Scientist: The target is invasion protein IalB from Rhodothalassium salexigens.

Target sequence: MAAALGVALMTPAPAAEAQSVKQKHLLGSYKDWDAMRALYSDGSKVCFMVSQPDKWQASRKNVTRGDIYILVSHKPSLKIRDEVNIDVGYPLKDGSTVRATIDGKTSFEMFTQGDGAWNYDAKADSKMVQAMKRGLKLVVTGTSSRGTRTTDTYSLSGFTAAHNAISDACGM

Starting minibinder: MSREERNKRFYKAMREELREARRELRRERASGGSSSPSRRREEFLEFLEIFLEFRYNALLAEEEEE

Colleague: All structures and binding effects here are computed predictions, not experimental measurements.

Scientist: Does E to V at position 4 make the binder worse?

Colleague: No, it is predicted to be equivalent. In the binder's first helix, E4 rests against target F111. Valine keeps that contact and adds target Y120, while binder R41 loses its hydrogen bond to target S29. The starting design remains the parent.

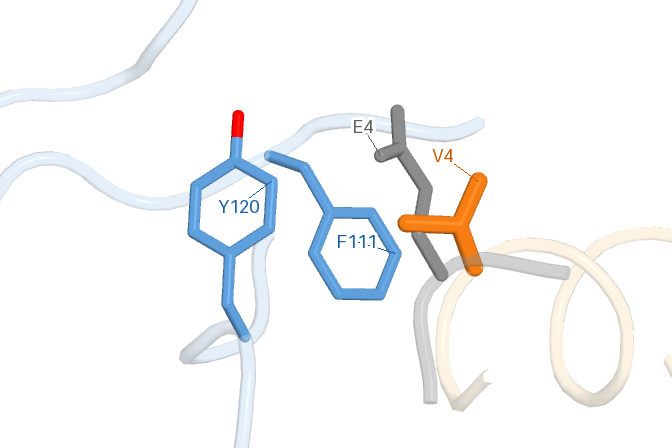
E to V at position 4, with the old side chain gray, the new one orange, and target F111 and Y120 blue. Throughout, dashed lines are the polar contacts of just the one model drawn; the discussion ignores those that don't recur across predictions.

Scientist: Does L to E at position 59 tighten binding?

Colleague: No, predicted binding is far weaker. L59, in the second helix, lies against target K75 and L78, and the variant has no reliable placement. A charge is probably unwelcome beside that target leucine.

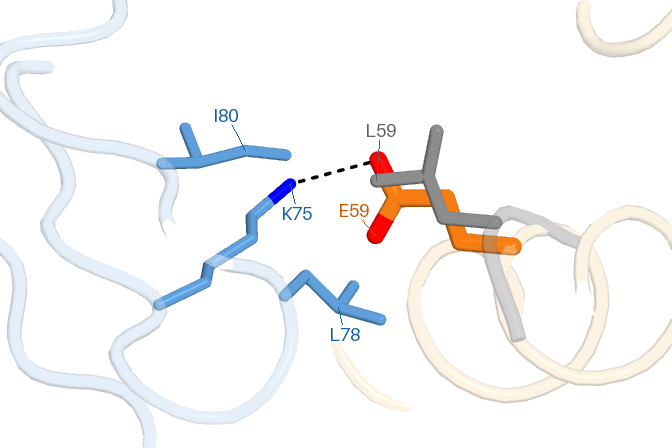
L to E at position 59, with target K75, L78 and I80.

Scientist: Is the binder better or worse with R to F at position 3 plus E to L at position 49?

Colleague: Far worse, as modelled. R3 forms a salt bridge with target D125, and E49 with target K24. Both charges are removed and the pose becomes uncertain, but this step cannot apportion the blame.

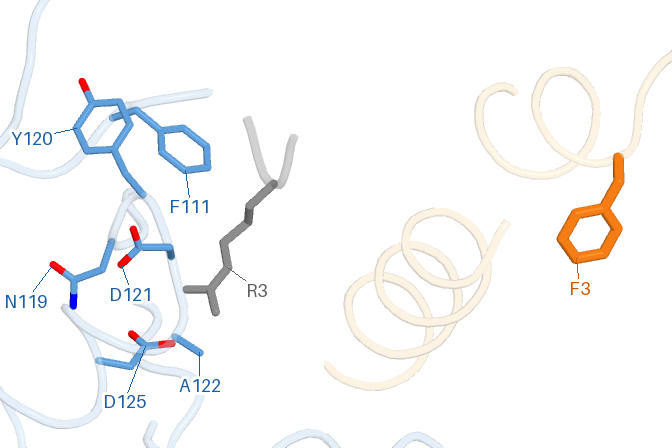
R to F at position 3, overlaid on the parent's pose, with target F111, N119 and D125.

Scientist: Does R to L at position 55 improve affinity?

Colleague: No, computed affinity is poorer. Leucine trades a salt bridge with target E83 for contact with target K75, and binder R41 loses its hydrogen bond to target S29. The new packing apparently cannot compensate.

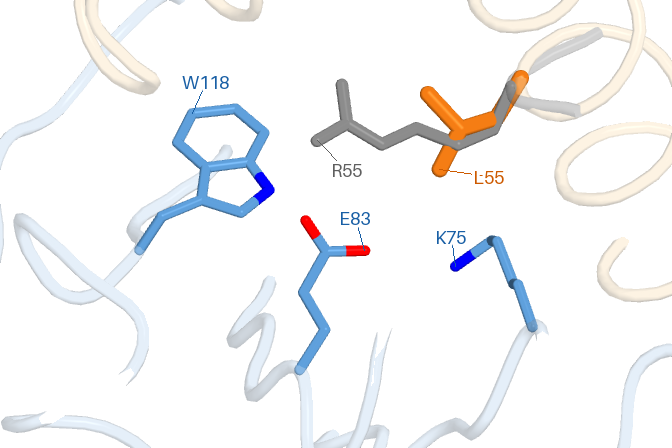
R to L at position 55, with target K75, E83 and W118.

Scientist: Is R to Q at position 3 worse than the parent?

Colleague: Yes, it is predicted to be far worse. Besides pairing with target D125, R3 touches target F111, Y120 and D121 and hydrogen-bonds to the backbone of N119. Glutamine yields no dependable pose, suggesting that arginine's reach and charge matter here.

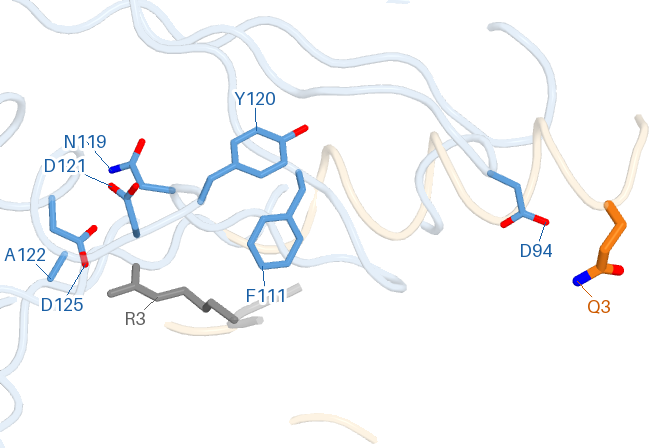
R to Q at position 3, overlaid on the parent's pose, with target F111, N119, Y120 and D125.

Scientist: Does E to D at both positions 4 and 53 make binding tighter?

Colleague: No, modelled binding is much weaker. In the parent, E4 meets target F111 and E53 meets target S20; the variant cannot be placed confidently. Aspartate keeps the charge but is shorter and less suited to helices, which could hurt at either position.

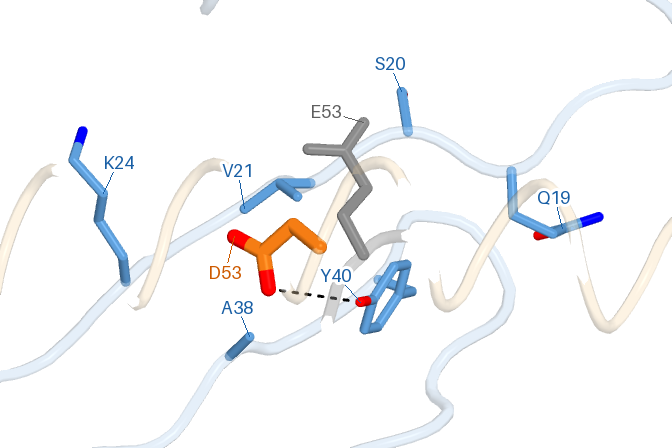
E to D at position 53, with target Q19, S20 and Y40.

Scientist: Do N to Y at position 57 and L to F at position 59 together help or hurt?

Colleague: They hurt predicted binding badly. N57 sits against target A18 and Q19, hydrogen-bonding to the latter's backbone, while L59 meets target K75 and L78. Either ring may be too bulky, though there is no trustworthy pose to confirm it.

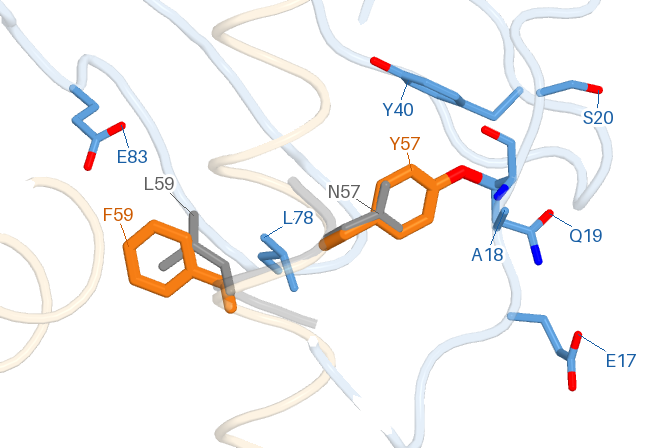
N to Y at position 57 and L to F at position 59, with target A18, Q19 and L78.

Scientist: Does R to Y at position 55 give better affinity?

Colleague: No, expected affinity is about equal, so the parent stays. Tyrosine replaces the salt bridge to target E83 with a hydrogen bond and lies against both E83 and K75. Binder L52 loses its backbone hydrogen bond to target Y40. A positive charge seems dispensable at position 55.

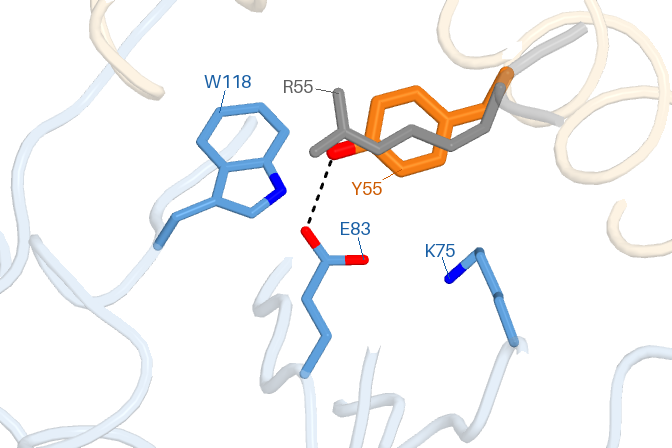
R to Y at position 55, with target K75, E83 and W118.

Scientist: Is the binder worse with N to P at position 57?

Colleague: Yes, far worse in the prediction, with no convincing pose. Proline cannot donate asparagine's hydrogen bond to the backbone of target Q19, and it probably disrupts the second helix too.

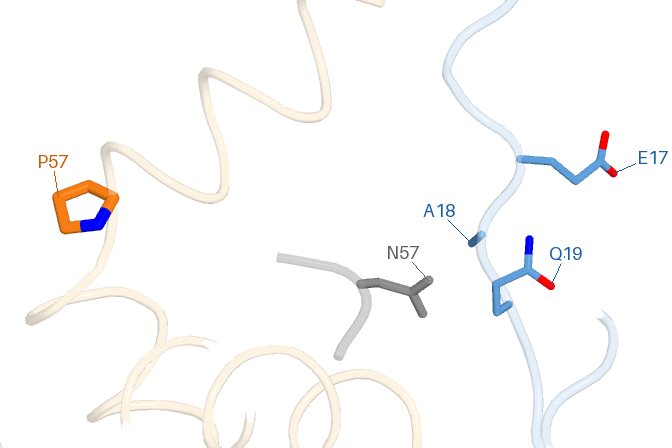
N to P at position 57, overlaid on the parent's pose, with target E17, A18 and Q19.

Scientist: Does E to L at position 49, by itself, strengthen binding?

Colleague: No, computed binding is far weaker. Leucine cannot form the salt bridge with target K24, and the binder's placement becomes unreliable. This replacement is damaging even with binder R3 intact.

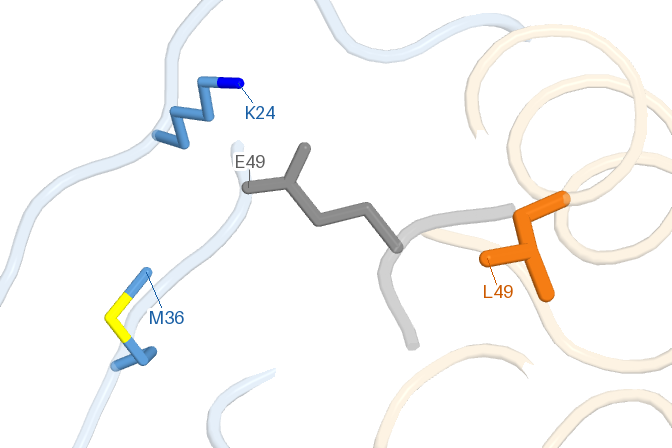
E to L at position 49, overlaid on the parent's pose, with target K24 and M36.

Scientist: Does E to L at position 53 make a better or a worse binder?

Colleague: A far better one, by prediction, and it becomes the parent. Glutamate touches target S20, whereas leucine also reaches Q19 and Y40. The backbone hydrogen bond to target Y40 shifts from binder L52 to L53. A nonpolar side chain probably suits that aromatic neighbour better than a charged one.

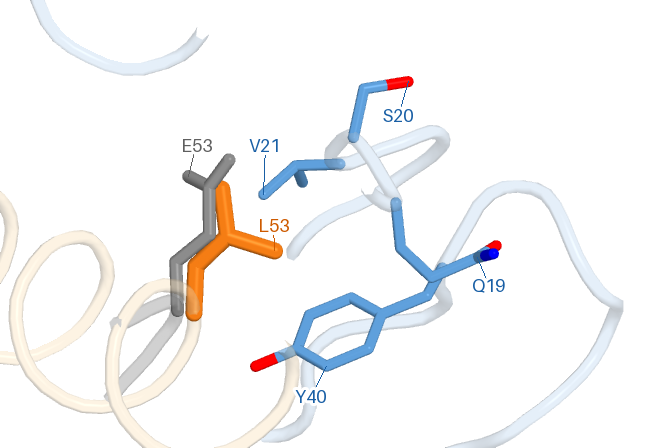
E to L at position 53, with target Q19, S20, V21 and Y40.

Scientist: Is binding tighter with L to F at position 52 and L to Q at position 53?

Colleague: No, it is predicted to be much weaker. L52 nestles among target V46, F48 and L71, and L53 against target Q19, S20 and Y40. The variant's pose is uncertain; crowding at 52, polarity at 53, or both could be responsible.

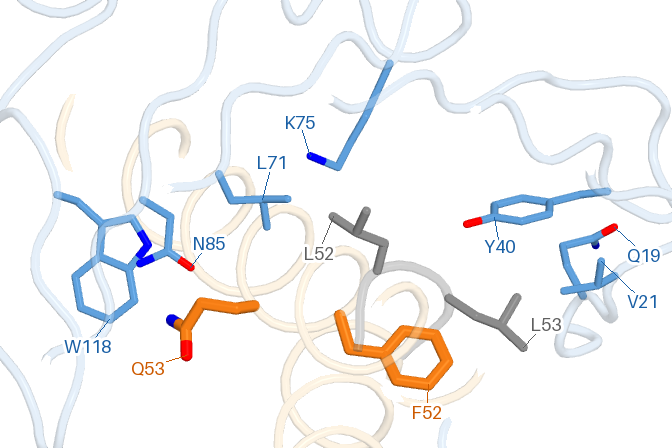
L to F at position 52 and L to Q at position 53, overlaid on the parent's pose, with target Q19, Y40 and L71.

Scientist: Does L to N at position 45 raise affinity?

Colleague: No, modelled affinity is poorer. L45, in the second helix, rests on target M36, which asparagine only grazes. Binder L48 also loses target F48, and binder L52 loses target V46, so a polar residue seems to loosen this hydrophobic patch.

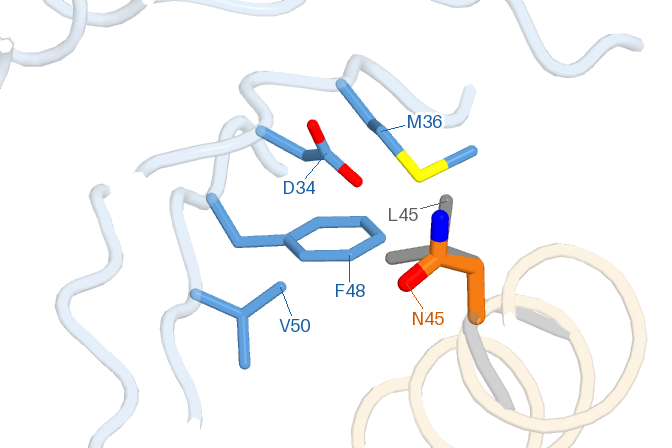
L to N at position 45, with target D34, M36, F48 and V50.

Scientist: Is L to V at position 48 worse than the parent?

Colleague: No, it is computed to be comparable, and the parent keeps leucine. Valine retains target F48, gives up V50 and Y69, and gains L71. This patch appears to tolerate a smaller hydrophobic residue.

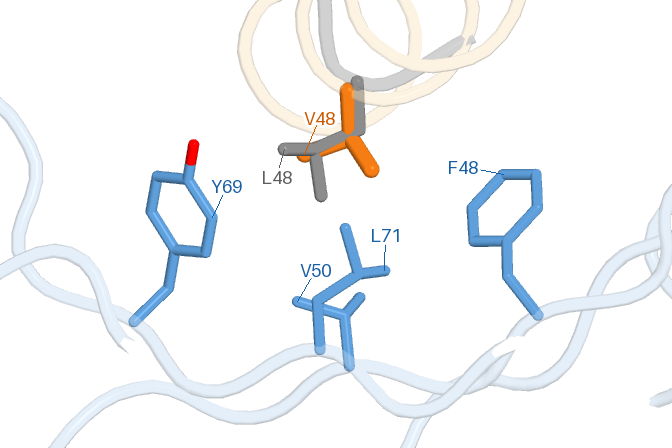
L to V at position 48, with target F48, V50, Y69 and L71.

Scientist: Do E to Y at position 20 and L to W at position 52 tighten binding?

Colleague: No, predicted binding is far weaker. E20, in the first helix, just brushes target V7, and tyrosine makes no lasting contact. Tryptophan keeps target V46, F48 and L71 and adds S73 and K75, while binder Y11 gains target G114. These contacts don't explain the decline, and neither replacement is isolated.

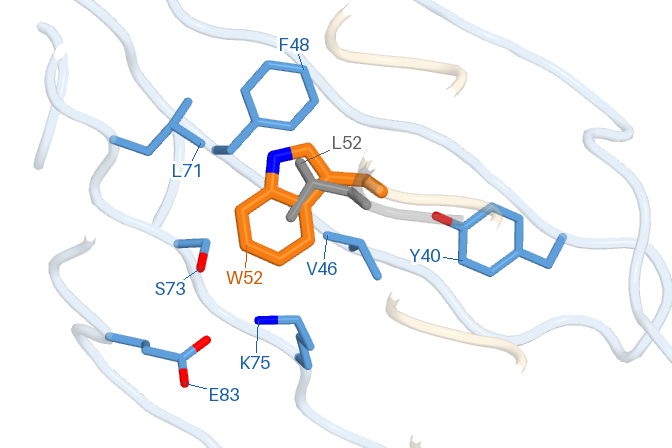
L to W at position 52, with target V46, F48, L71, S73 and K75.

Scientist: Is the binder better or worse with R to E at position 15 and R to F at position 55?

Colleague: Better, as modelled, and both replacements are kept. Position 15, in the first helix, has no persistent target contact before or after. F55 gives up the salt bridge to target E83 and only skims target W118. Elsewhere, binder R3 gains contact with target Y120, and binder Y11 gains target G114 and a hydrogen bond to the backbone of D115. The first helix may sit better, but neither replacement can be credited alone.

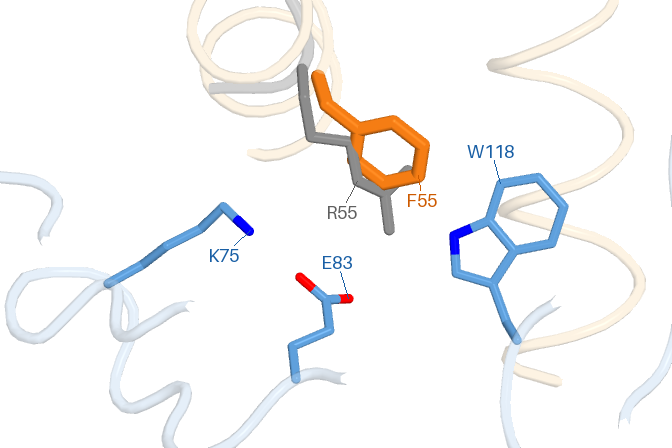
R to F at position 55, with target K75, E83 and W118.

Scientist: Which design is best overall?

Colleague: The one combining E to L at position 53, R to E at position 15 and R to F at position 55. It is predicted to bind far better than the start, with a confidently modelled interface.

Final sequence: MSREERNKRFYKAMEEELREARRELRRERASGGSSSPSRRREEFLEFLEIFLLFFYNALLAEEEEE

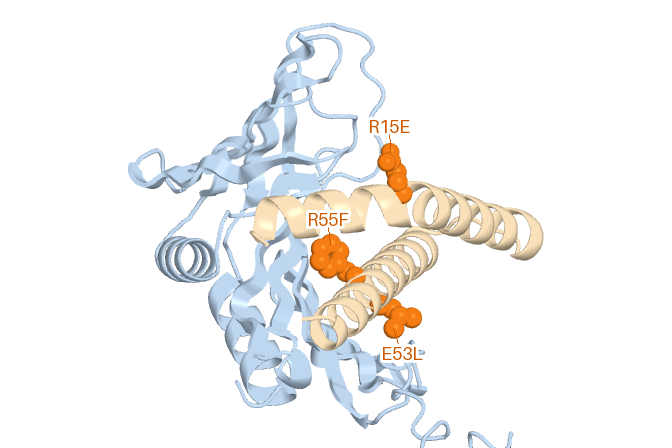
The final complex, target pale blue and binder pale orange, with side chains that differ from the start as orange spheres.

Scientist: What does this target want from a binder?

Colleague: The predictions favor a hydrophobic face on the second helix: L45 against target M36, leucine or valine at 48 against target F48, L52 against target F48 and L71, L59 against target L78, and especially L53 against target Y40. Binder F44, F51 and Y56 extend that face, and N7 and Y11 contribute from the first helix, though none of these five is varied.

They also favor keeping R3 for target D125, N57 for the backbone of target Q19, and E49, although its salt bridge to target K24 is absent from the final model. Position 55 accepts tyrosine, or phenylalanine alongside E15.

They argue against leucine at 49 or 55, glutamine at 3, asparagine at 45, proline at 57 and glutamate at 59. Aromatic rings at 52, 57 and 59 also look risky, though that evidence comes only from paired replacements.